# Minibinder interface with a Nocardia terpenica Hsp90 activator homologue

Target sequence: MSADDTVTNLRRPPVRQSVLVRSTRPHTFDTFVRTLGTWWPLVPYSAGREQVREVRFDRFVGGRVYEIRSDGTEFDWGRVLSWDPPHRFTLTWTMTSAPTEVELSFTELAPALTRVTVEHRGWDKLTDDELAAACALPGGYTGGAYDLGWAHILRCLVSAVEGADPCDVDA

Starting minibinder, 78 residues: GLSREEKLRLASRAAEEMLRRAIEARRRMADSGGGPEAKAEFYRLFRDFHSFSRDHAAAKAGDEEALRRALEEVRRAR

This is the structural model for those sequences.
Amino acid sequence: MSADDTVTNLRRPPVRQSVLVRSTRPHTFDTFVRTLGTWWPLVPYSAGREQVREVRFDRFVGGRVYEIRSDGTEFDWGRVLSWDPPHRFTLTWTMTSAPTEVELSFTELAPALTRVTVEHRGWDKLTDDELAAACALPGGYTGGAYDLGWAHILRCLVSAVEGADPCDVDA
Amino acid sequence: GLSREEKLRLASRAAEEMLRRAIEARRRMADSGGGPEAKAEFYRLFRDFHSFSRDHAAAKAGDEEALRRALEEVRRAR
């Protein structure tokens, strides 16, 4: 292990958010990856916002996760780096100025209780200005756009898996 | 009647159709600028699909009551 790797890993820790979902791990995993376009809060958590008409998730290593807009144009969110259903997957996240990594893990706590954890890492690849812009907060990212955004996105997943009303980010 | 595998295939086809309808309703809600009628329709189809999806997942795992509920929903949705 090089000294550069050690310093980089300690400087900007990942954004991490978790929720508990009252369902099985396979169902929770499948809801995330197979029905993304029904539950993800596209306003504001997409590039195309109101213009996004569909979200696709190619479920294999090297596959795309991407939005399709009303004019037919596409915009990549990332690509699948690892694929281990129903336990976890990892994406590159190409919506940041330099690519970062997002890991979703699904932990079975009981037969009908699943913890979903997102870990968004690689923030050391951004300059301080890029980080402040990405997180909408000067000087850091705790409590910023990605920290709060992942928390909101995971609440929307809970609503979908549990068959409640859609999560409305603007409400 | 139908075997368990045939019942599960019917449920899978219904799940795909319900998903398609929920996605289309979401598009119509966005196109209407969030109009209340389109929003109500999306909320209904969202709940219908995701509630069915819970029963379908349980049925695949061997829950016979969930399979019966899922098939009753398939019959009703025809």

The target is the Activator of Hsp90 ATPase homologue 1/2-like C-terminal domain-containing protein from Nocardia terpenica. The site centres on target Thr35, Thr38, Trp39 and Ala160, bordered by His27, the strand residues Arg53 and Glu54, and the loop carrying Asp165 and Pro166. Binder helix 1 reaches toward the strand, while helix 2 runs from the loop across the centre to target His27.

All structures and binding outcomes here are computed predictions, not measurements. Each mutant is made from the running best and compared with it.

## The central patch and its rim

His50Ile is predicted to be strongly deleterious. Binder His50, on helix 2, hydrogen bonds to target Thr38 and the Ala160 backbone while resting against Ala160. An isoleucine side chain cannot make these bonds, which may be why the mutant has no reliable bound pose.

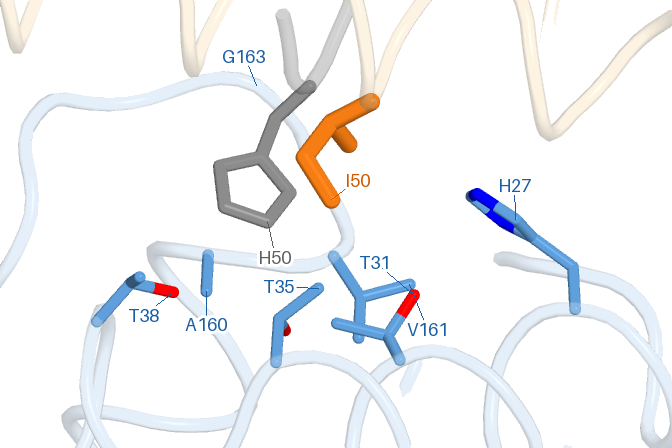
His50Ile near target Thr35, Thr38 and Ala160, with the old side chain gray, the new one orange and target residues blue. The close-ups each come from a single predicted structure, whose polar contacts are dashed; the text follows the consensus of the predictions, so the two can differ.

Ile23Lys gives a far better predicted binder and becomes the running best. On helix 1, isoleucine grazes target Thr38, and lysine only brushes Arg34 and Thr38. Elsewhere, binder Ala30 and Asp31 gain packing against target Arg53, as does binder Phe42 against target Thr38, while binder Arg26 loses its bonds to the target backbone at Gly37 and Trp40. The benefit may come from this resettling, since lysine's own contacts explain little.

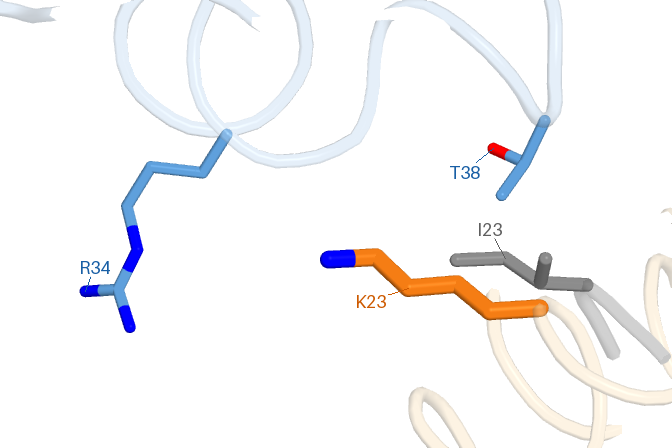
Ile23Lys beside target Arg34 and Thr38.

Ser51Trp makes a much poorer predicted binder. The helix 2 serine scarcely reaches target Gly163, whereas tryptophan lies against it. The added contact does not explain the loss, though the large ring may be hard to accommodate beside the loop.

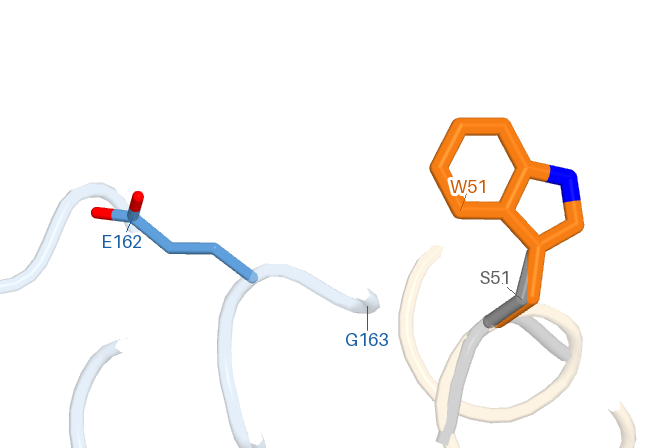
Ser51Trp with target Glu162 and Gly163.

For His50Phe, the predicted effect is strongly deleterious. Phenylalanine keeps the contact with target Ala160 and adds packing against Thr35, Thr38 and Trp39, but gives up the hydrogen bond to Thr38. Broader nonpolar contact apparently cannot replace that polar interaction.

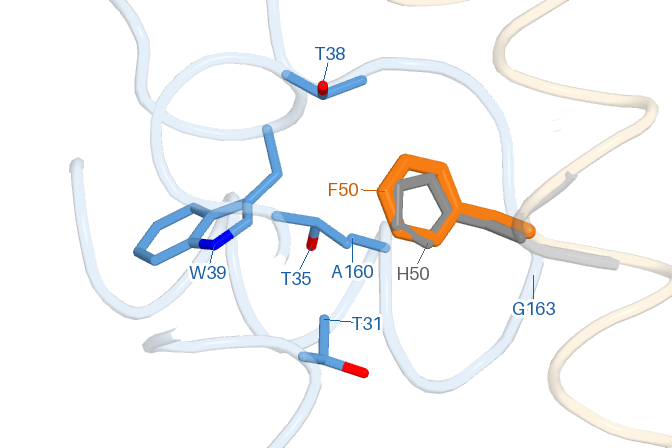
His50Phe among target Thr35, Thr38, Trp39 and Ala160.

## Along the contact helices

Lys39Gly + Arg54Glu + Ala57Leu is a far poorer predicted binder, with no dependable placement on the target. In the running best, binder Lys39 has no lasting contact, Arg54 bonds to the target's Glu162 backbone, and binder Ala57 sits against target His27. Glycine could loosen helix 2, glutamate could repel target Glu162, or leucine could crowd His27; these effects cannot be separated here.

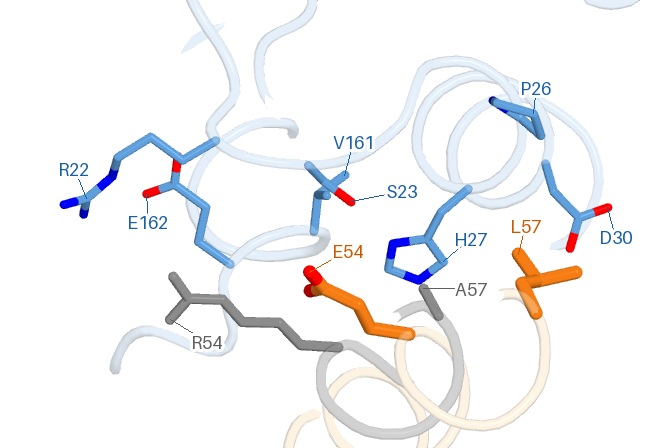
Arg54Glu and Ala57Leu near target Arg22, His27 and Glu162.

Arg26Gln + Lys39Ile is predicted to be highly deleterious. Binder Arg26, on helix 1, lies against target Leu42 and bonds to the Val52 backbone, while binder Lys39 lacks a steady partner. The mutant has no convincing binding mode. The shorter, uncharged glutamine is a plausible cause, but isoleucine may contribute.

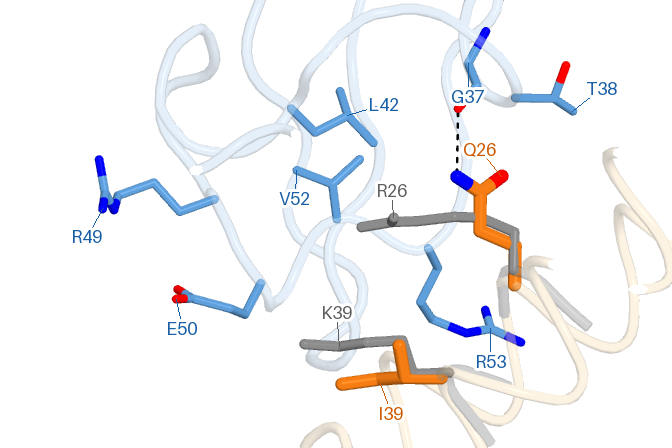
Arg26Gln and Lys39Ile, with target Leu42, Val52 and Arg53.

His50Val yields a much poorer predicted binder, whose position on the target is uncertain. Valine is short and nonpolar, and cannot reproduce histidine's bond to target Thr38. Isoleucine and phenylalanine share that inability, suggesting that this position needs hydrogen bonding as well as shape.

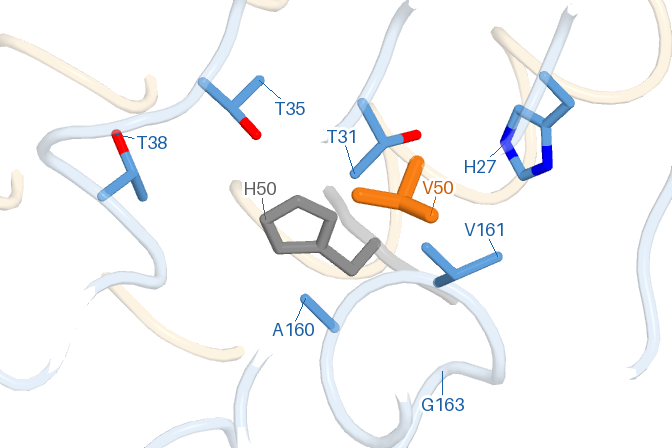
His50Val facing target Thr35, Thr38 and Ala160.

Arg26Ala is predicted to be strongly deleterious. It removes the long side chain that reaches target Leu42 and the Val52 backbone, and no trustworthy complex emerges. As a single mutation, it shows that binder Arg26 matters in its own right, probably through its reach and hydrogen bond donors.

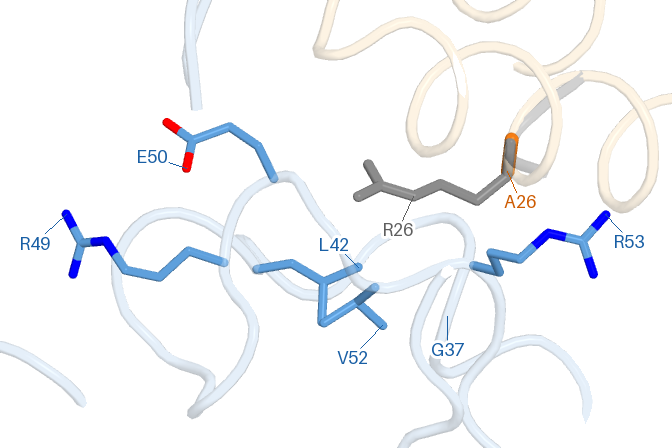
Arg26Ala laid onto the earlier design's pose, near target Leu42, Val52 and Arg53.

With Lys23Glu + Ala30Val + Phe46Trp, the design is a far poorer predicted binder. Binder position 23 reverses charge but still only skims target Arg34 and Thr38, and binder Val30 extends alanine's contact with target Arg53 to Gln51 and Val52. At position 46 on helix 2, tryptophan gains a bond to the target's Thr38 backbone and more loop contact, but loses phenylalanine's packing against Trp39. No single mutation can be blamed, and the extra contacts bring no net benefit.

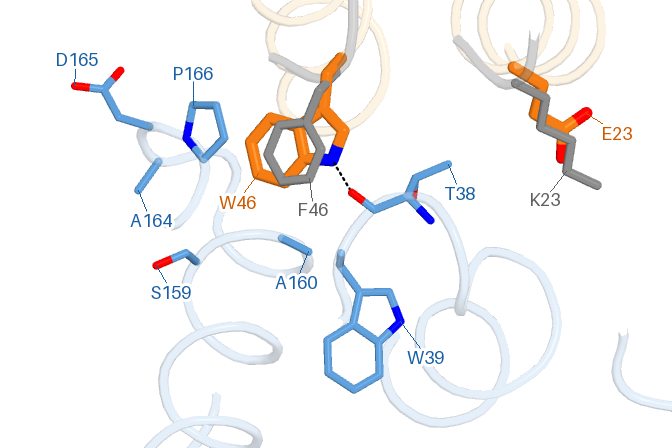
Phe46Trp and Lys23Glu, with target Thr38, Trp39, Ala160 and Pro166.

Lys39Met + Phe49Lys is predicted to be very deleterious and leaves no well-defined pose. Binder Lys39 has no consistent contact to lose, but Phe49 on helix 2 covers target Thr35. Placing a charge where that ring packs is the likelier problem, although neither mutation is tested alone.

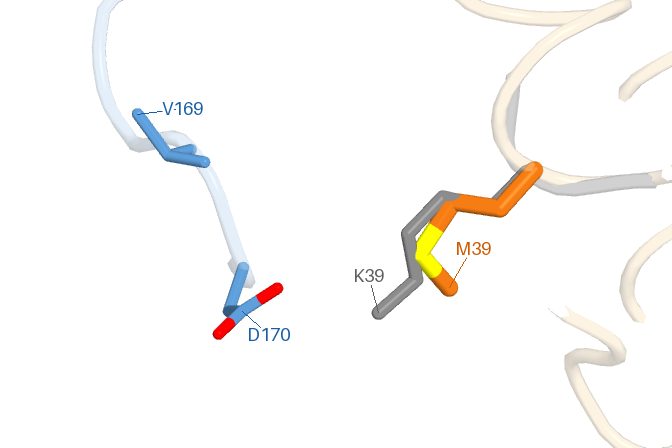
Lys39Met laid onto the earlier design's pose, with target Val169 and Asp170.

## The periphery and the target's C-terminal loop

Ala77Ser is predicted to be neutral and is not carried forward. The position lies on binder helix 3, where neither residue keeps contact with the target, so an added hydroxyl presumably has little to affect.

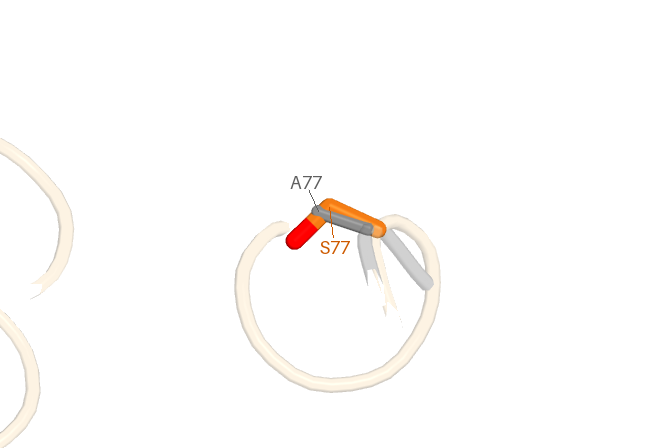
Ala77Ser, with no target residue close enough to draw.

Leu19Tyr + Tyr43Trp produces a much poorer predicted binder. On helix 1, tyrosine retains leucine's packing against target Thr35, adds Thr38 and bonds to the Arg34 backbone. On helix 2, tryptophan meets target Pro166 just as tyrosine does. Both side chains grow, but the contacts do not account for the decline.

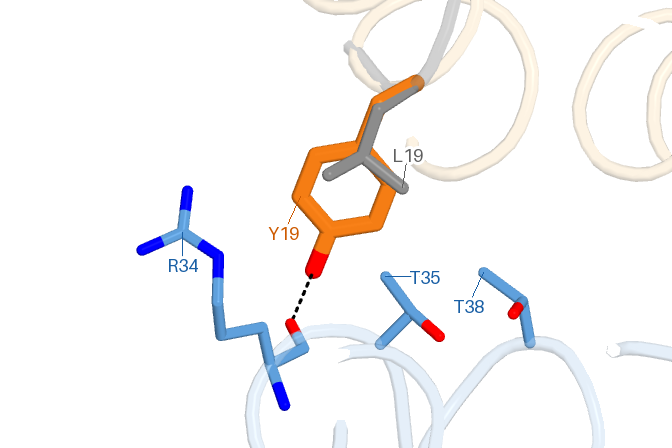
Leu19Tyr alongside target Arg34, Thr35 and Thr38.

Tyr43Arg + Arg47Lys is predicted to be beneficial, and both join Ile23Lys in the running best. Binder Arg43 keeps the contact with target Pro166, adding packing against Val169 and a bond to its backbone. Binder Lys47 preserves the salt bridge to target Asp165 and touches Ala164, while binder Phe42 also reaches target Val169. Flexible, positive side chains plausibly suit this acidic loop, though the credit belongs to the pair.

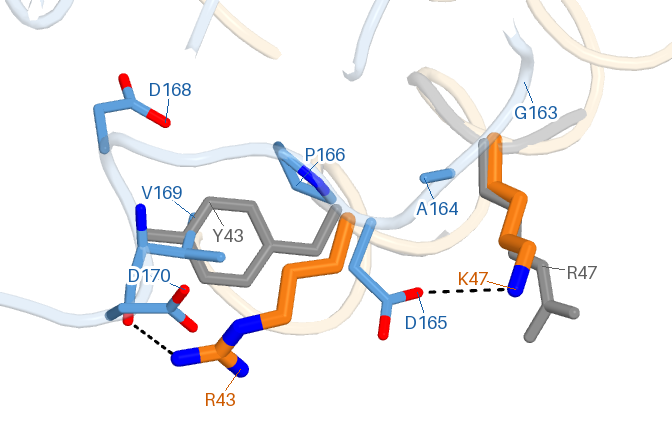
Tyr43Arg and Arg47Lys beside target Ala164, Asp165, Pro166 and Val169.

## From the target's His27 edge to the centre

Ala57Ser is a poorer predicted binder. Either side chain rests against target His27, and the mutant gains a salt bridge between binder Arg43 and target Asp170. These contacts leave the loss unexplained.

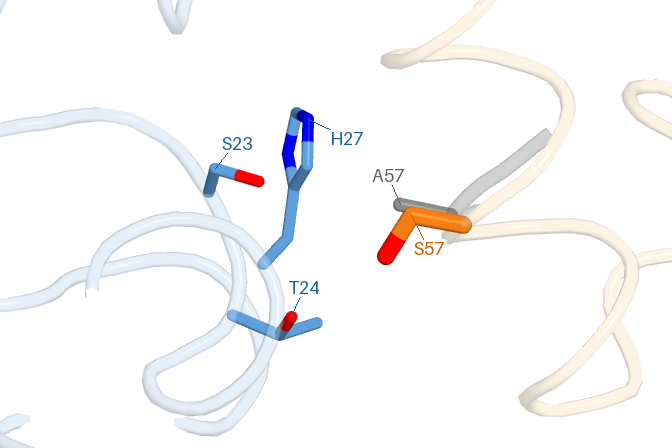
Ala57Ser near target Ser23, Thr24 and His27.

The prediction for Arg43Met + Arg54Trp is strongly deleterious. Methionine holds on to target Pro166 but loses arginine's interactions with Val169. Tryptophan trades the backbone bond at target Glu162 for one at Arg22 and lies against His27 and Glu162. Binder Arg26 also leaves target Leu42, and binder His50 loses its bond to target Thr38, so the disturbance appears to spread to the centre.

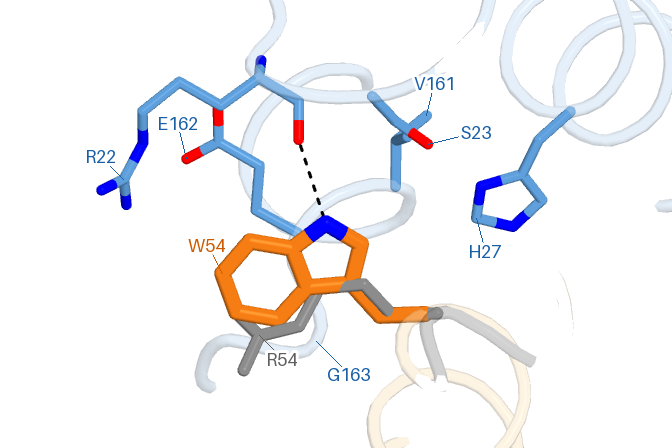
Arg54Trp among target Arg22, His27 and Glu162.

Leu10Val + Ala15Phe + Ala57Ser is a better predicted binder and becomes the running best. On helix 1, position 10 still has no steady target contact, while Phe15 lightly meets target Arg34 and Thr35, unlike alanine. Binder position 57 stays against target His27. Binder Lys23 gains a salt bridge to target Glu54, and binder Arg26 settles against target Thr38. Packing is lost from binder Ala30 and Asp31 to target Arg53, and from binder Phe42 to target Thr38. Since Ala57Ser alone is deleterious, the gain probably depends on one or both helix 1 mutations, perhaps by repositioning that helix.

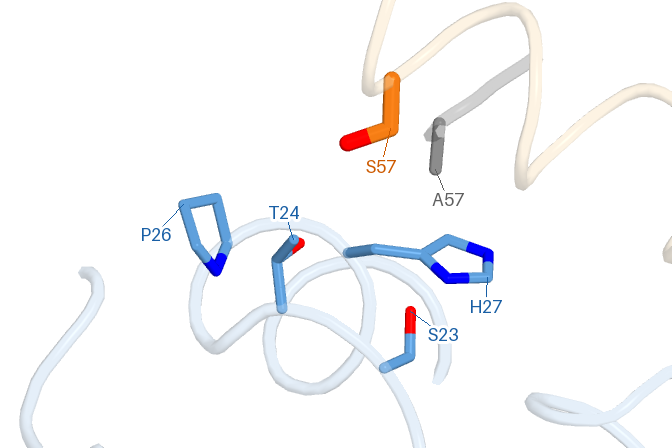
Ala57Ser with target Ser23, Thr24, Pro26 and His27.

Arg27Trp + Arg54Leu is predicted to be highly deleterious. On helix 1, tryptophan contacts target Arg53 and Ser70 and removes a close pairing of positive charges, but forfeits arginine's salt bridge to Glu54 and its bond to the Arg53 backbone. Leucine keeps the contacts with target His27 but drops the bond to the Arg22 backbone. The polar losses may outweigh new bonds from binder Arg26 and His50 to the target backbone.

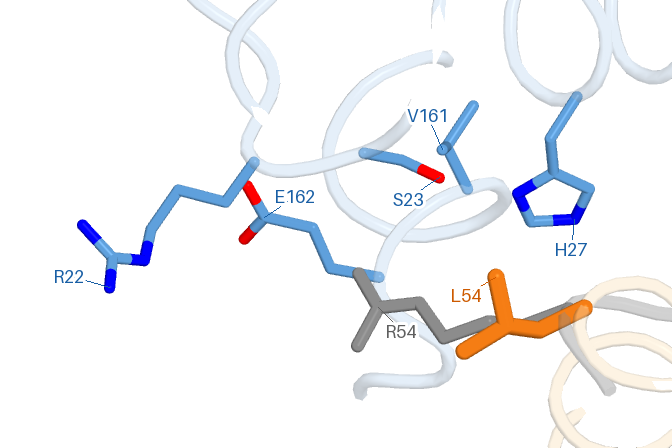
Arg54Leu near target Arg22, His27 and Glu162.

Phe46Trp on its own makes a far poorer predicted binder. The larger ring keeps target Thr38, Ala160 and Pro166 and adds Thr35, but loses Trp39 and Asp165. Although binder Arg43 gains a salt bridge to target Asp168, binder Lys23 and Arg26 part from target Glu54 and Leu42, respectively. Both mutants carrying Phe46Trp lose contact with target Trp39, suggesting that phenylalanine fits this patch more closely.

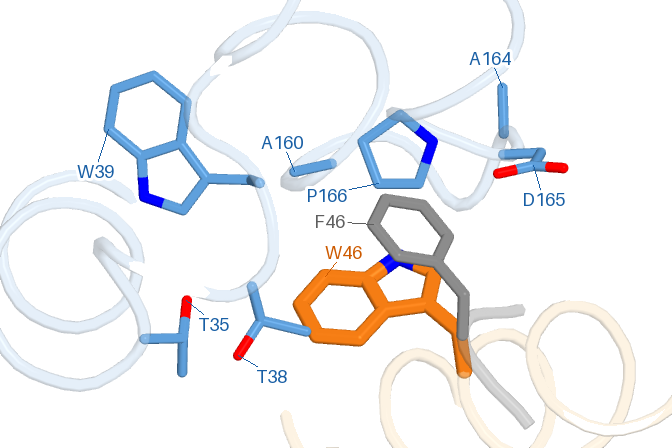
Phe46Trp among target Thr38, Trp39, Ala160 and Pro166.

## The whole interface

The best design overall carries Leu10Val + Ala15Phe + Ile23Lys + Tyr43Arg + Arg47Lys + Ala57Ser and is a far better predicted binder than the start, with a confidently modelled interface.

Final sequence: GLSREEKLRVASRAFEEMLRRAKEARRRMADSGGGPEAKAEFRRLFKDFHSFSRDHSAAKAGDEEALRRALEEVRRAR

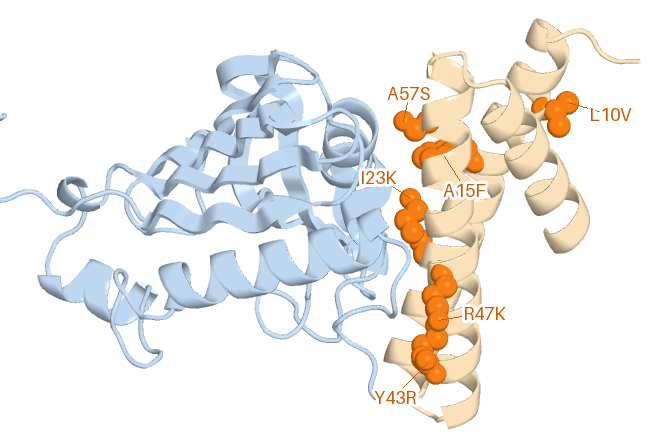
The final complex, with the target pale blue, the binder pale orange and side chains that differ from the start as orange spheres.

At the centre, the predictions favor binder Phe46 against target Trp39 and Ala160, and binder His50 hydrogen bonded to target Thr38. Nonpolar Leu19 and Phe49 on the binder cover target Thr35, though neither is tested alone.

Around this core, they favor long, positive side chains. Binder Arg26 bonds to the target backbone at Gly37 and Trp40 and pairs with Asp168. Binder Lys23 and Arg27 pair with target Glu54, binder Arg43 and Lys47 with target Asp165, and binder Arg54 reaches the target's Arg22 backbone. Single mutants support Lys23 and Arg26; evidence for the others comes from combinations.

The predictions argue against nonpolar replacements for binder His50, shortening Arg26, and tryptophan at binder position 46 or 51. Added bulk often brings extra contacts yet a poorer predicted binder, so they favor preserving the central fit and its polar surroundings.